Target, a Streptomyces tail assembly chaperone (possibly a single domain of it): MATFSLDDIRSAADAKYGSTDIQIDDKTTVVLRNPLRLSKTERDELGSLQDKLDGDDALDQADVLADAIRLVAKDKKIAEKLIEQIDGDLALLAQVFSTYSKGTQAGEA

Starting binder, a nanobody: QLQLVESGGGLVQAGGSMRLSCAASRNTRFLSTGWHRQAPGKQRELVAKIELERIDYADSVKGRFTISRDNTKNTVYLQMNSLKVEDTAVYYCAAIAFITGIEYWGQGTQVTVSS

The predicted pose of the binder on its target:
């Protein structure tokens, strides 16, 4: 039988397209959602942030990357704790995105 | 619709040099950009990449190949020196967009090293 329920399909997607979880202290974990689990509006906004980063104005890099974290995070209030701890450190922001990108690609590879 | 376009491939004698170019069709901030190659009957392998200003090379090309980037031209280069017959492969440019994580690949350029 090749009939699958919608719940079966959701469970398979949850298993395959997992989040990137960043533990920021003993009790707090920031969950960055896989891009394939974002809404169309959220994916469009992510693309707009990429366009903003692509501009020639390097002064906005840390703010744009922080906005991207806010966008993909499951819980925006918890994401603000991560952003506060990073405190505009561009190297750390870049490393967050390196980890995020590798995590989502590993689920697809 | 970002596109990566490779150029510079062709036929070269062993011991010779060749420079590959990979131009992006628009300015995009990449987390990672680099070169892969696939010889006939073999799996595609990483040759060189630039990721967050770190440069990594496959052991087989260290000291002979140099990757570089010209941001004013949105172009990544692979300078290949002391070429060997075993460097014969299709060379692919690849890049990952910084925020979206979208992976882009060129169509590949053939490099053939004759003895």

The site is largely helical. The target's Leu46, Leu49, Leu53, Leu65, Ala68, Ala94 and Phe97 form a hydrophobic patch, bordered by Gln50, Asp54, Ser98 and Lys102. The nanobody starts with CDR3 on the patch, CDR1 beside target Asp54 and CDR2 near target Lys102.

Every structure and effect described here is predicted, with no input from binding measurements. Numbering runs sequentially along each chain and follows no antibody scheme. All mutations are in the binder, and each mutant is built on the baseline, the best design so far.

## Positions 51 and 98

The first mutant changes glutamate 51 to aspartate and phenylalanine 98 to leucine. Glu51 bonds with target Ser98 and Lys102. Phe98 lies against target Leu53, Leu65, Ala94 and Phe97, its backbone hydrogen-bonded to Gln50.

For predicted binding, the pair is detrimental and is dropped. Asp51 keeps only the Lys102 salt bridge, and Leu98 loses target Ala94 and Gln50. Shorter reach at either position could be responsible.

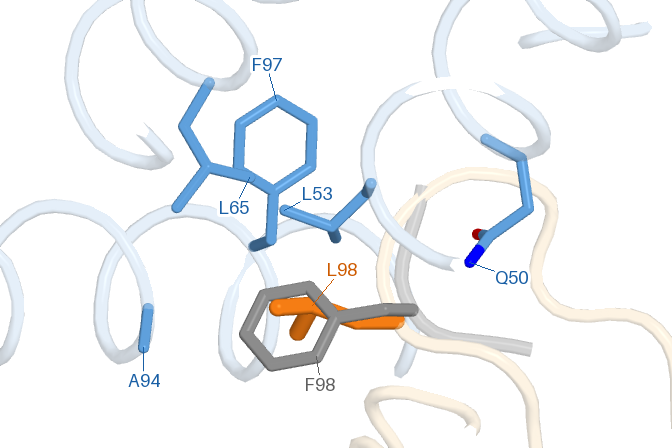
Phenylalanine 98 to leucine beside target Leu53, Leu65 and Phe97, with the old side chain gray, the new one orange and target residues blue. In every panel, a dashed line is a polar contact in that particular model; the discussion ignores those that don't recur across predictions.

## Positions 29 and 99

This mutant combines arginine 29 to valine with isoleucine 99 to leucine. Arg29 touches target Leu53 and bonds through its backbone to Gln50 and Asp54. Ile99 nestles among target Leu46, Leu49, Gln50, Leu53, Leu65 and Ala68.

Predicted binding after both mutations is about unchanged, and the baseline stays. Val29 keeps arginine's contacts, while Leu99 trades target Leu46 for Phe97. Elsewhere, a new bond to target Ser101 may offset lost CDR2 contacts.

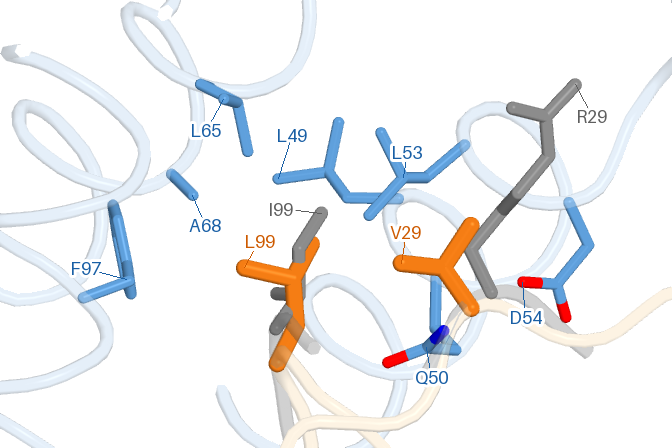
Arginine 29 to valine and isoleucine 99 to leucine, with target Gln50, Leu53, Asp54 and Phe97.

## Position 26

Arginine 26, a CDR1 residue salt-bridged to target Asp54, changes to histidine.

When this enters the baseline, modelled binding declines, so arginine stays. His26 has no lasting target contact, probably because the shorter, mostly uncharged ring cannot replace the salt bridge.

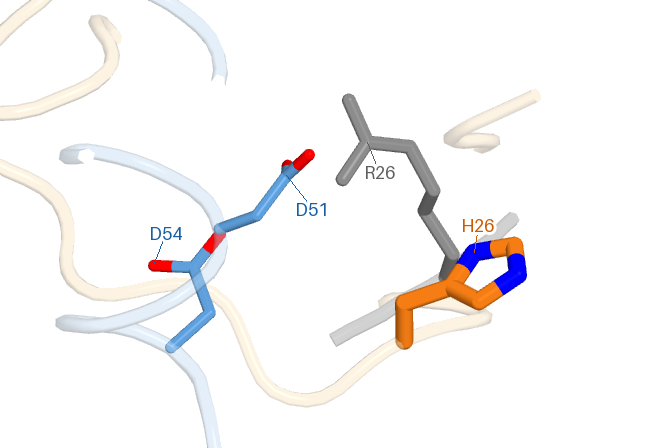
Arginine 26 to histidine near target Asp51 and Asp54.

## Position 52

In CDR2, leucine 52 to isoleucine alters a side chain resting on target Ala94.

Computed binding strength seems level with the baseline, which is retained. Ile52 touches target Ala94 and Gln95, and binder Leu31 reaches target Phe97. This spot apparently accepts either isomer.

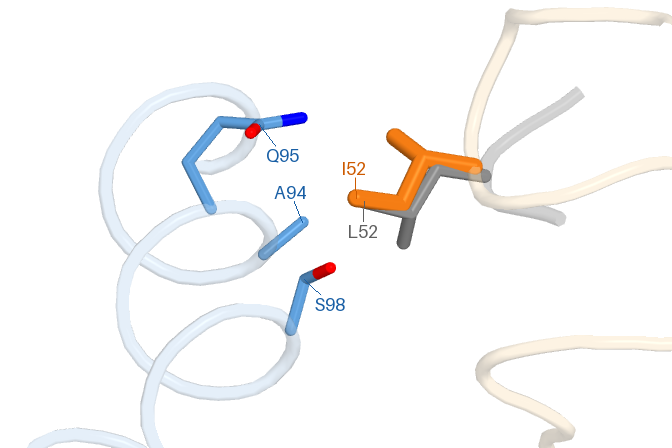
Leucine 52 to isoleucine beside target Ala94, Gln95 and Ser98.

## Positions 98 and 99

Phenylalanine 98 to tyrosine and isoleucine 99 to histidine change both CDR3 residues covering target Leu53 and Leu65.

For binding, the combination is predicted to be severely detrimental, and it is discarded. The mutant cannot be placed reliably on the target. Burying polar groups among leucines is plausibly costly, though neither mutation is isolated.

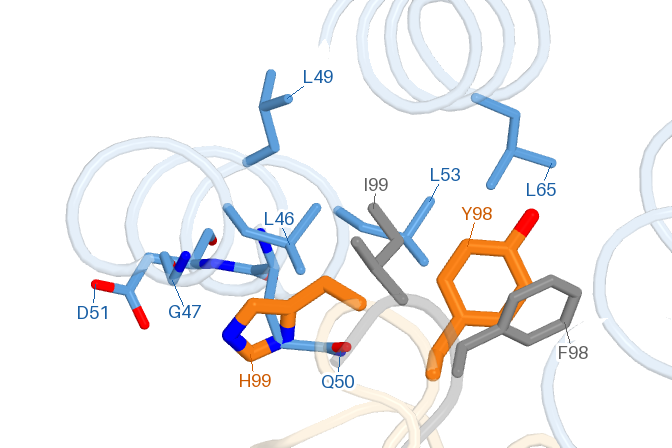
Phenylalanine 98 to tyrosine and isoleucine 99 to histidine, overlaid on the earlier pose near target Leu49, Gln50, Leu53 and Leu65.

## Positions 26 and 28

Arginine 26 to asparagine comes with threonine 28 to lysine. Both original residues meet target Asp54, Arg26 by a salt bridge and Thr28 by packing.

Expected binding after these mutations is reduced, and neither is kept. The binding geometry is too uncertain for contacts to explain why.

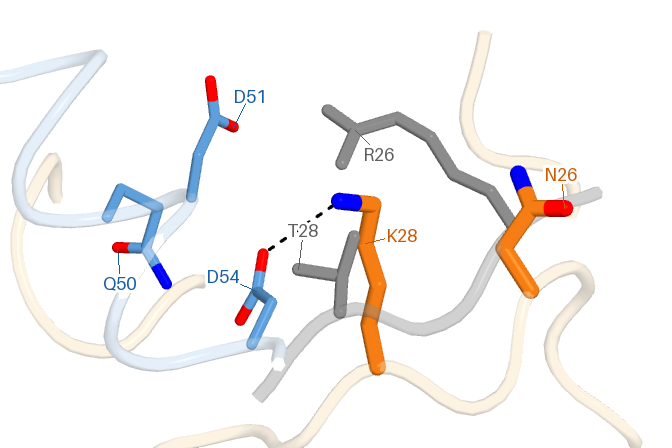
Arginine 26 to asparagine and threonine 28 to lysine, with target Gln50, Asp51 and Asp54.

## Positions 99 and 101

Here the mutations are isoleucine 99 to phenylalanine and glycine 101 to asparagine. Ile99 sits in the hydrophobic patch, while Gly101 grazes target Ser101 and Gln105.

With both introduced, predicted binding declines steeply, and the baseline stands. No dependable pose emerges. The ring may be too bulky, or the loop may need glycine's flexibility.

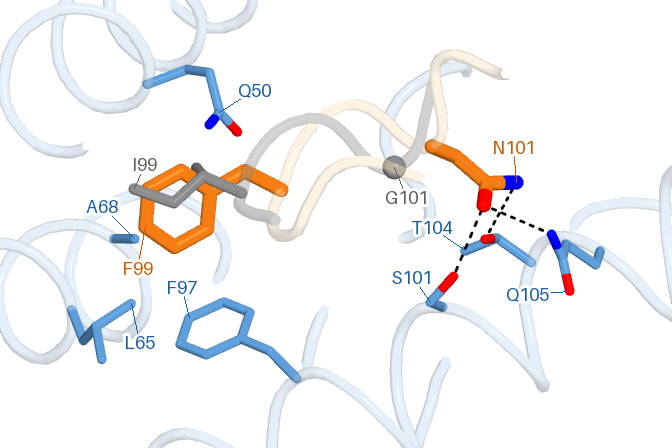
Isoleucine 99 to phenylalanine and glycine 101 to asparagine, with target Leu65, Phe97, Ser101 and Gln105.

## Position 99

Isoleucine 99 to leucine now appears alone, at the position contacting target Leu46, Leu49, Leu53 and Leu65.

Modelled binding strength seems far lower than the baseline's, so isoleucine stays. The complex is too uncertain to interpret. Since the same mutation is tolerated alongside binder Val29, its effect appears to depend on the rest of the binder.

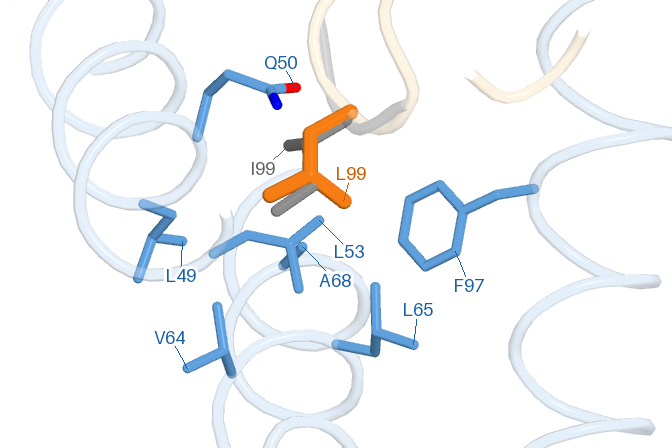
Isoleucine 99 to leucine among target Leu49, Leu53, Leu65 and Phe97.

## Position 98

Phenylalanine 98 to methionine replaces the ring lying against target Leu53, Leu65, Ala94 and Phe97.

For predicted binding, this is beneficial, and the mutant becomes the baseline. Met98 keeps those contacts except Phe97, along with the backbone bond to target Gln50. Binder Asn27 gains a hydrogen bond to target Asp56, while Arg26 loses its salt bridge. A long, flexible hydrophobic chain may cover the patch while letting the loops resettle.

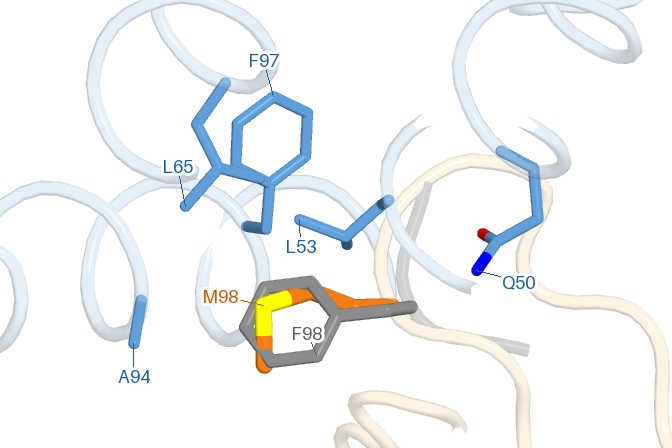
Phenylalanine 98 to methionine with target Leu53, Leu65, Ala94 and Phe97.

## Positions 29 and 99 again

Arginine 29 to leucine is paired with isoleucine 99 to leucine. Arg29 now touches target Leu53 and hydrogen-bonds to Gln61, and Ile99 still occupies the patch.

Computed binding after the pair is improved, and both join the baseline. Leu29 meets target Gln61 and Leu90, and Leu99 exchanges target Leu53 for Phe97. Binder Thr28 and Tyr104 gain hydrogen bonds as Asn27 and Glu51 each lose one. Wider hydrophobic coverage may help, but the credit cannot be divided.

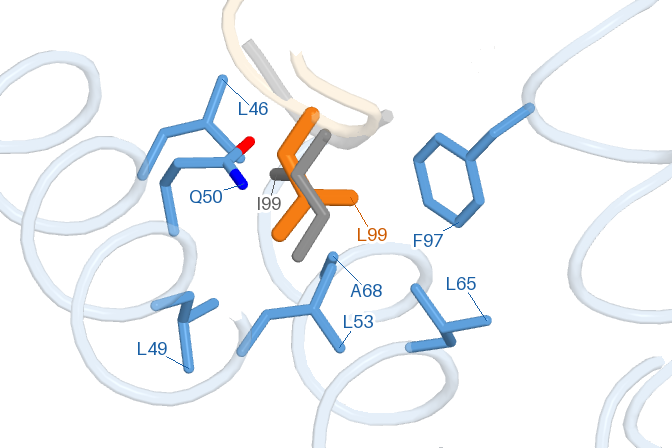
Isoleucine 99 to leucine among target Leu46, Leu49, Leu65 and Phe97.

## Position 33

Threonine 33 to glutamine changes a CDR1 residue with no stable target contact.

When it is introduced, predicted binding declines, and threonine is retained. Gln33 also makes no lasting contact, but the pose moves: binder Phe30 meets target Leu53 and Leu65, while Thr28 loses its hydrogen bonds. The effect is probably indirect, through loop shape.

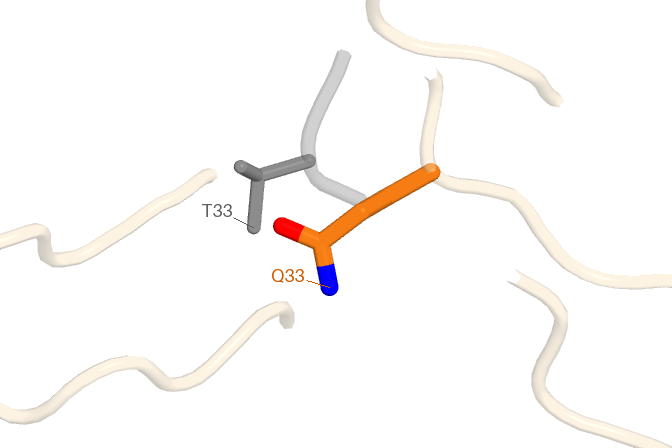
Threonine 33 to glutamine, with no target residue near enough to draw.

## Position 26 again

Arginine 26, now only brushing target Asp54 and Gly55, changes to lysine.

Expected binding strength seems level with the baseline, so arginine remains. Lys26 rests against target Asp54, while binder Tyr104 loses its bond to that residue. The two changes may cancel.

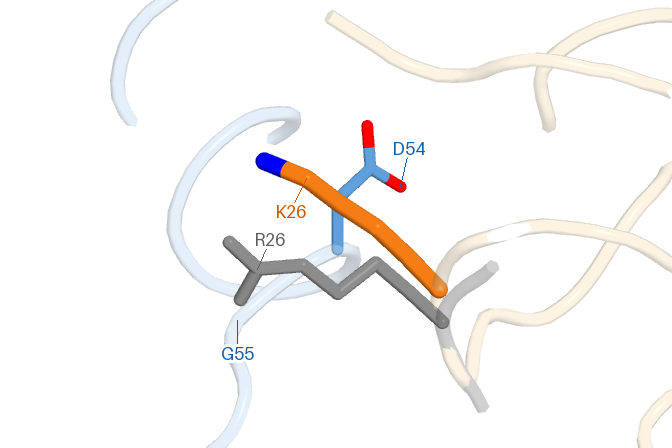
Arginine 26 to lysine beside target Asp54 and Gly55.

## Positions 28 and 51

This mutant carries threonine 28 to isoleucine and glutamate 51 to asparagine. Thr28 hydrogen-bonds to target Asp54 and the Leu53 backbone, whereas Glu51 scarcely reaches target Lys102.

For modelled binding, the pair is strongly detrimental and is dropped. Ile28 loses steady contact, Asn51 only skims target Ser98, and the binder shifts, shedding packing at its Leu29 and Leu31. Losing threonine's hydroxyl is a likely cause, though it is not tested alone.

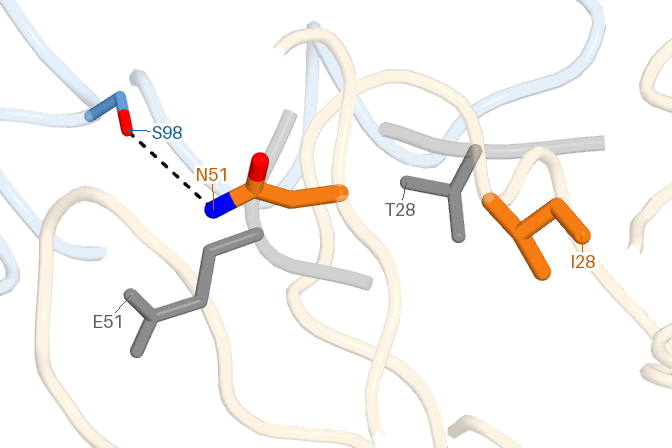
Threonine 28 to isoleucine and glutamate 51 to asparagine, with target Ser98 and the old binder overlaid on the new pose.

## Positions 29 and 100

Leucine 29 to tyrosine accompanies threonine 100 to asparagine. Leu29 contacts target Gln61 and Leu90, and Thr100 holds target Gln50 by packing and a backbone bond.

Predicted binding after these mutations is greatly reduced, and neither is kept. With no trustworthy pose, crowding by tyrosine and disruption around target Gln50 remain guesses.

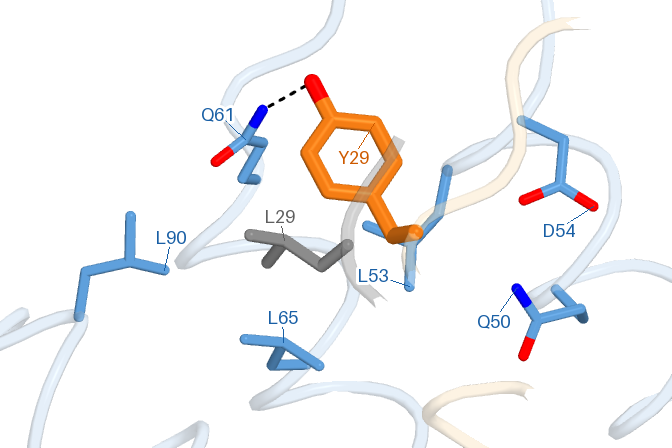
Leucine 29 to tyrosine near target Leu53, Gln61 and Leu90.

## Position 28

Threonine 28 to serine removes a methyl group from the residue bonded to target Asp54 and the Leu53 backbone.

When serine is introduced, computed binding improves, giving a new baseline. Both bonds persist, and the backbone of binder Asn27 gains one to target Gln61. Keeping the hydroxyl with less bulk may let CDR1 sit closer.

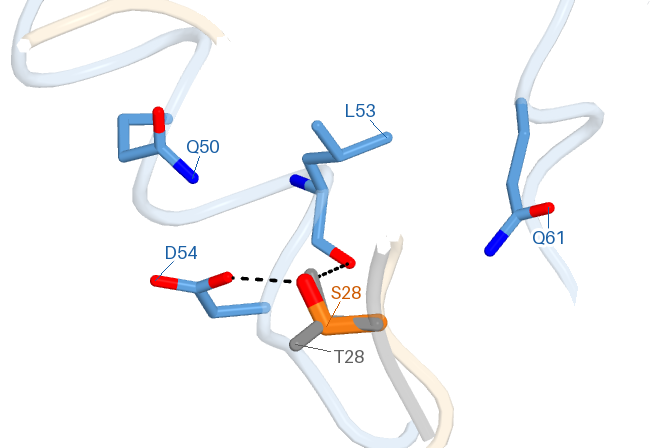
Threonine 28 to serine with target Leu53, Asp54 and Gln61.

## Positions 31 and 54

The mutations are leucine 31 to aspartate and arginine 54 to lysine. Leu31 leans on target Ser98 and Ser101, while binder Arg54 has no consistent target contact.

Modelled binding strength seems far below the baseline's, and both are discarded. Asp31 hardly reaches the serines. Despite gains elsewhere, binder Leu29 loses target Leu90 and Met98 loses target Leu53. A charge beside the hydrophobic patch is the likelier cause, though lysine may contribute.

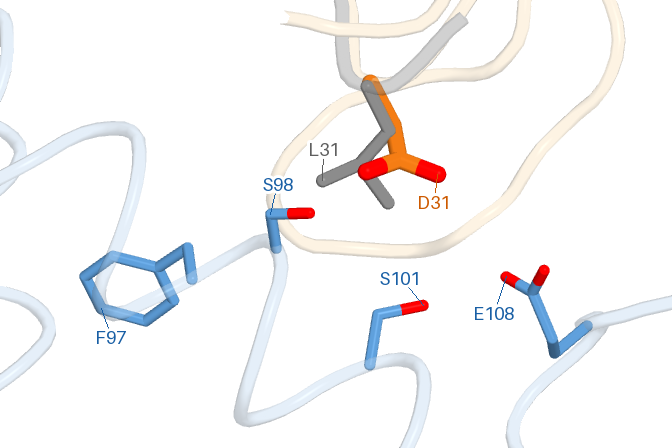
Leucine 31 to aspartate near target Phe97, Ser98, Ser101 and Glu108.

## Positions 26 and 51

Arginine 26 to serine is combined with glutamate 51 to aspartate. Arg26 now lies along target Asp54, Gly55 and Asp56, forming a salt bridge with Asp56. Glu51 has no persistent contact.

For predicted binding, the pair is beneficial and is carried forward. Ser26 hydrogen-bonds to the backbone of target Asp54, while binder Asp51 makes no steady contact. Binder Glu53 gains hydrogen bonds to target Gln95 and Ser98 and a salt bridge to Lys102, perhaps outweighing some packing lost by Leu31 and Leu52. Either mutation could drive this rearrangement.

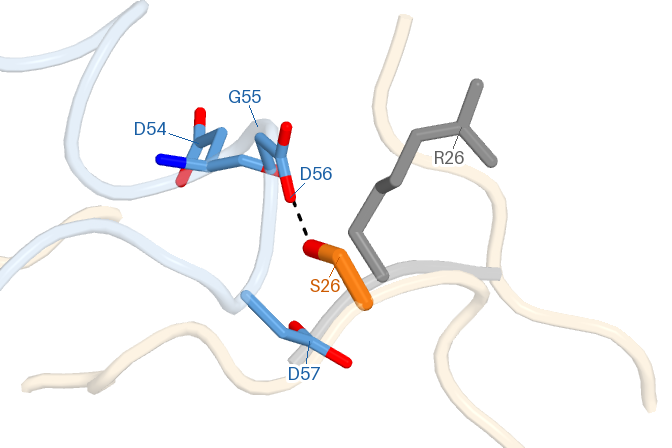
Arginine 26 to serine beside target Asp54, Gly55, Asp56 and Asp57.

## The resulting design and what the target favors

The best design overall: QLQLVESGGGLVQAGGSMRLSCAASSNSLFLSTGWHRQAPGKQRELVAKIDLERIDYADSVKGRFTISRDNTKNTVYLQMNSLKVEDTAVYYCAAIAMLTGIEYWGQGTQVTVSS

It differs from the start by Ser26, Ser28, Leu29, Asp51, Met98 and Leu99. Its predicted binding is far better, and its interface is modelled with confidence.

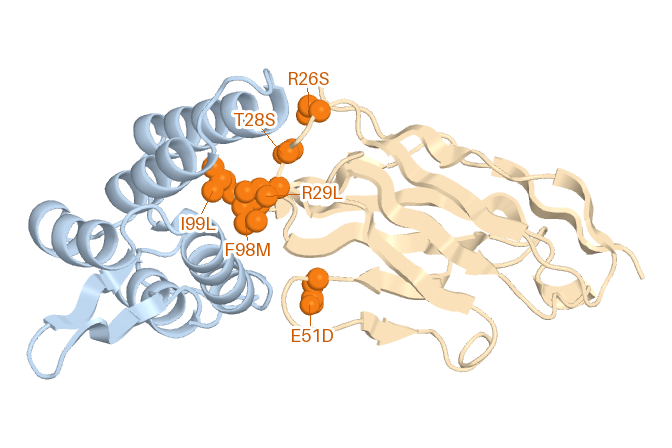
The whole final complex, with the target pale blue, the binder pale orange and side chains that differ from the start as orange spheres.

The predictions favor aliphatic hydrophobic side chains at binder positions 98 and 99, covering the patch around target Leu53 and Phe97, with the backbone at 99 and 100 bonded to target Gln50. Methionine suits 98. Leucine at 99 depends on context, faring well alongside Leu29 and Met98 but poorly alone.

At the rim, they favor a small hydroxyl side chain at binder position 28, facing target Asp54, which binder Ser26 and Tyr104 also engage. Binder leucines 29 and 31 extend the packing, and Glu53 supplies a negative charge opposite target Lys102.

They disfavor histidine at 26 and glutamine at 33. On the weaker evidence of double mutants, they also argue against polar or bulky rings at 98 and 99, isoleucine or lysine at 28, tyrosine at 29 and aspartate at 31.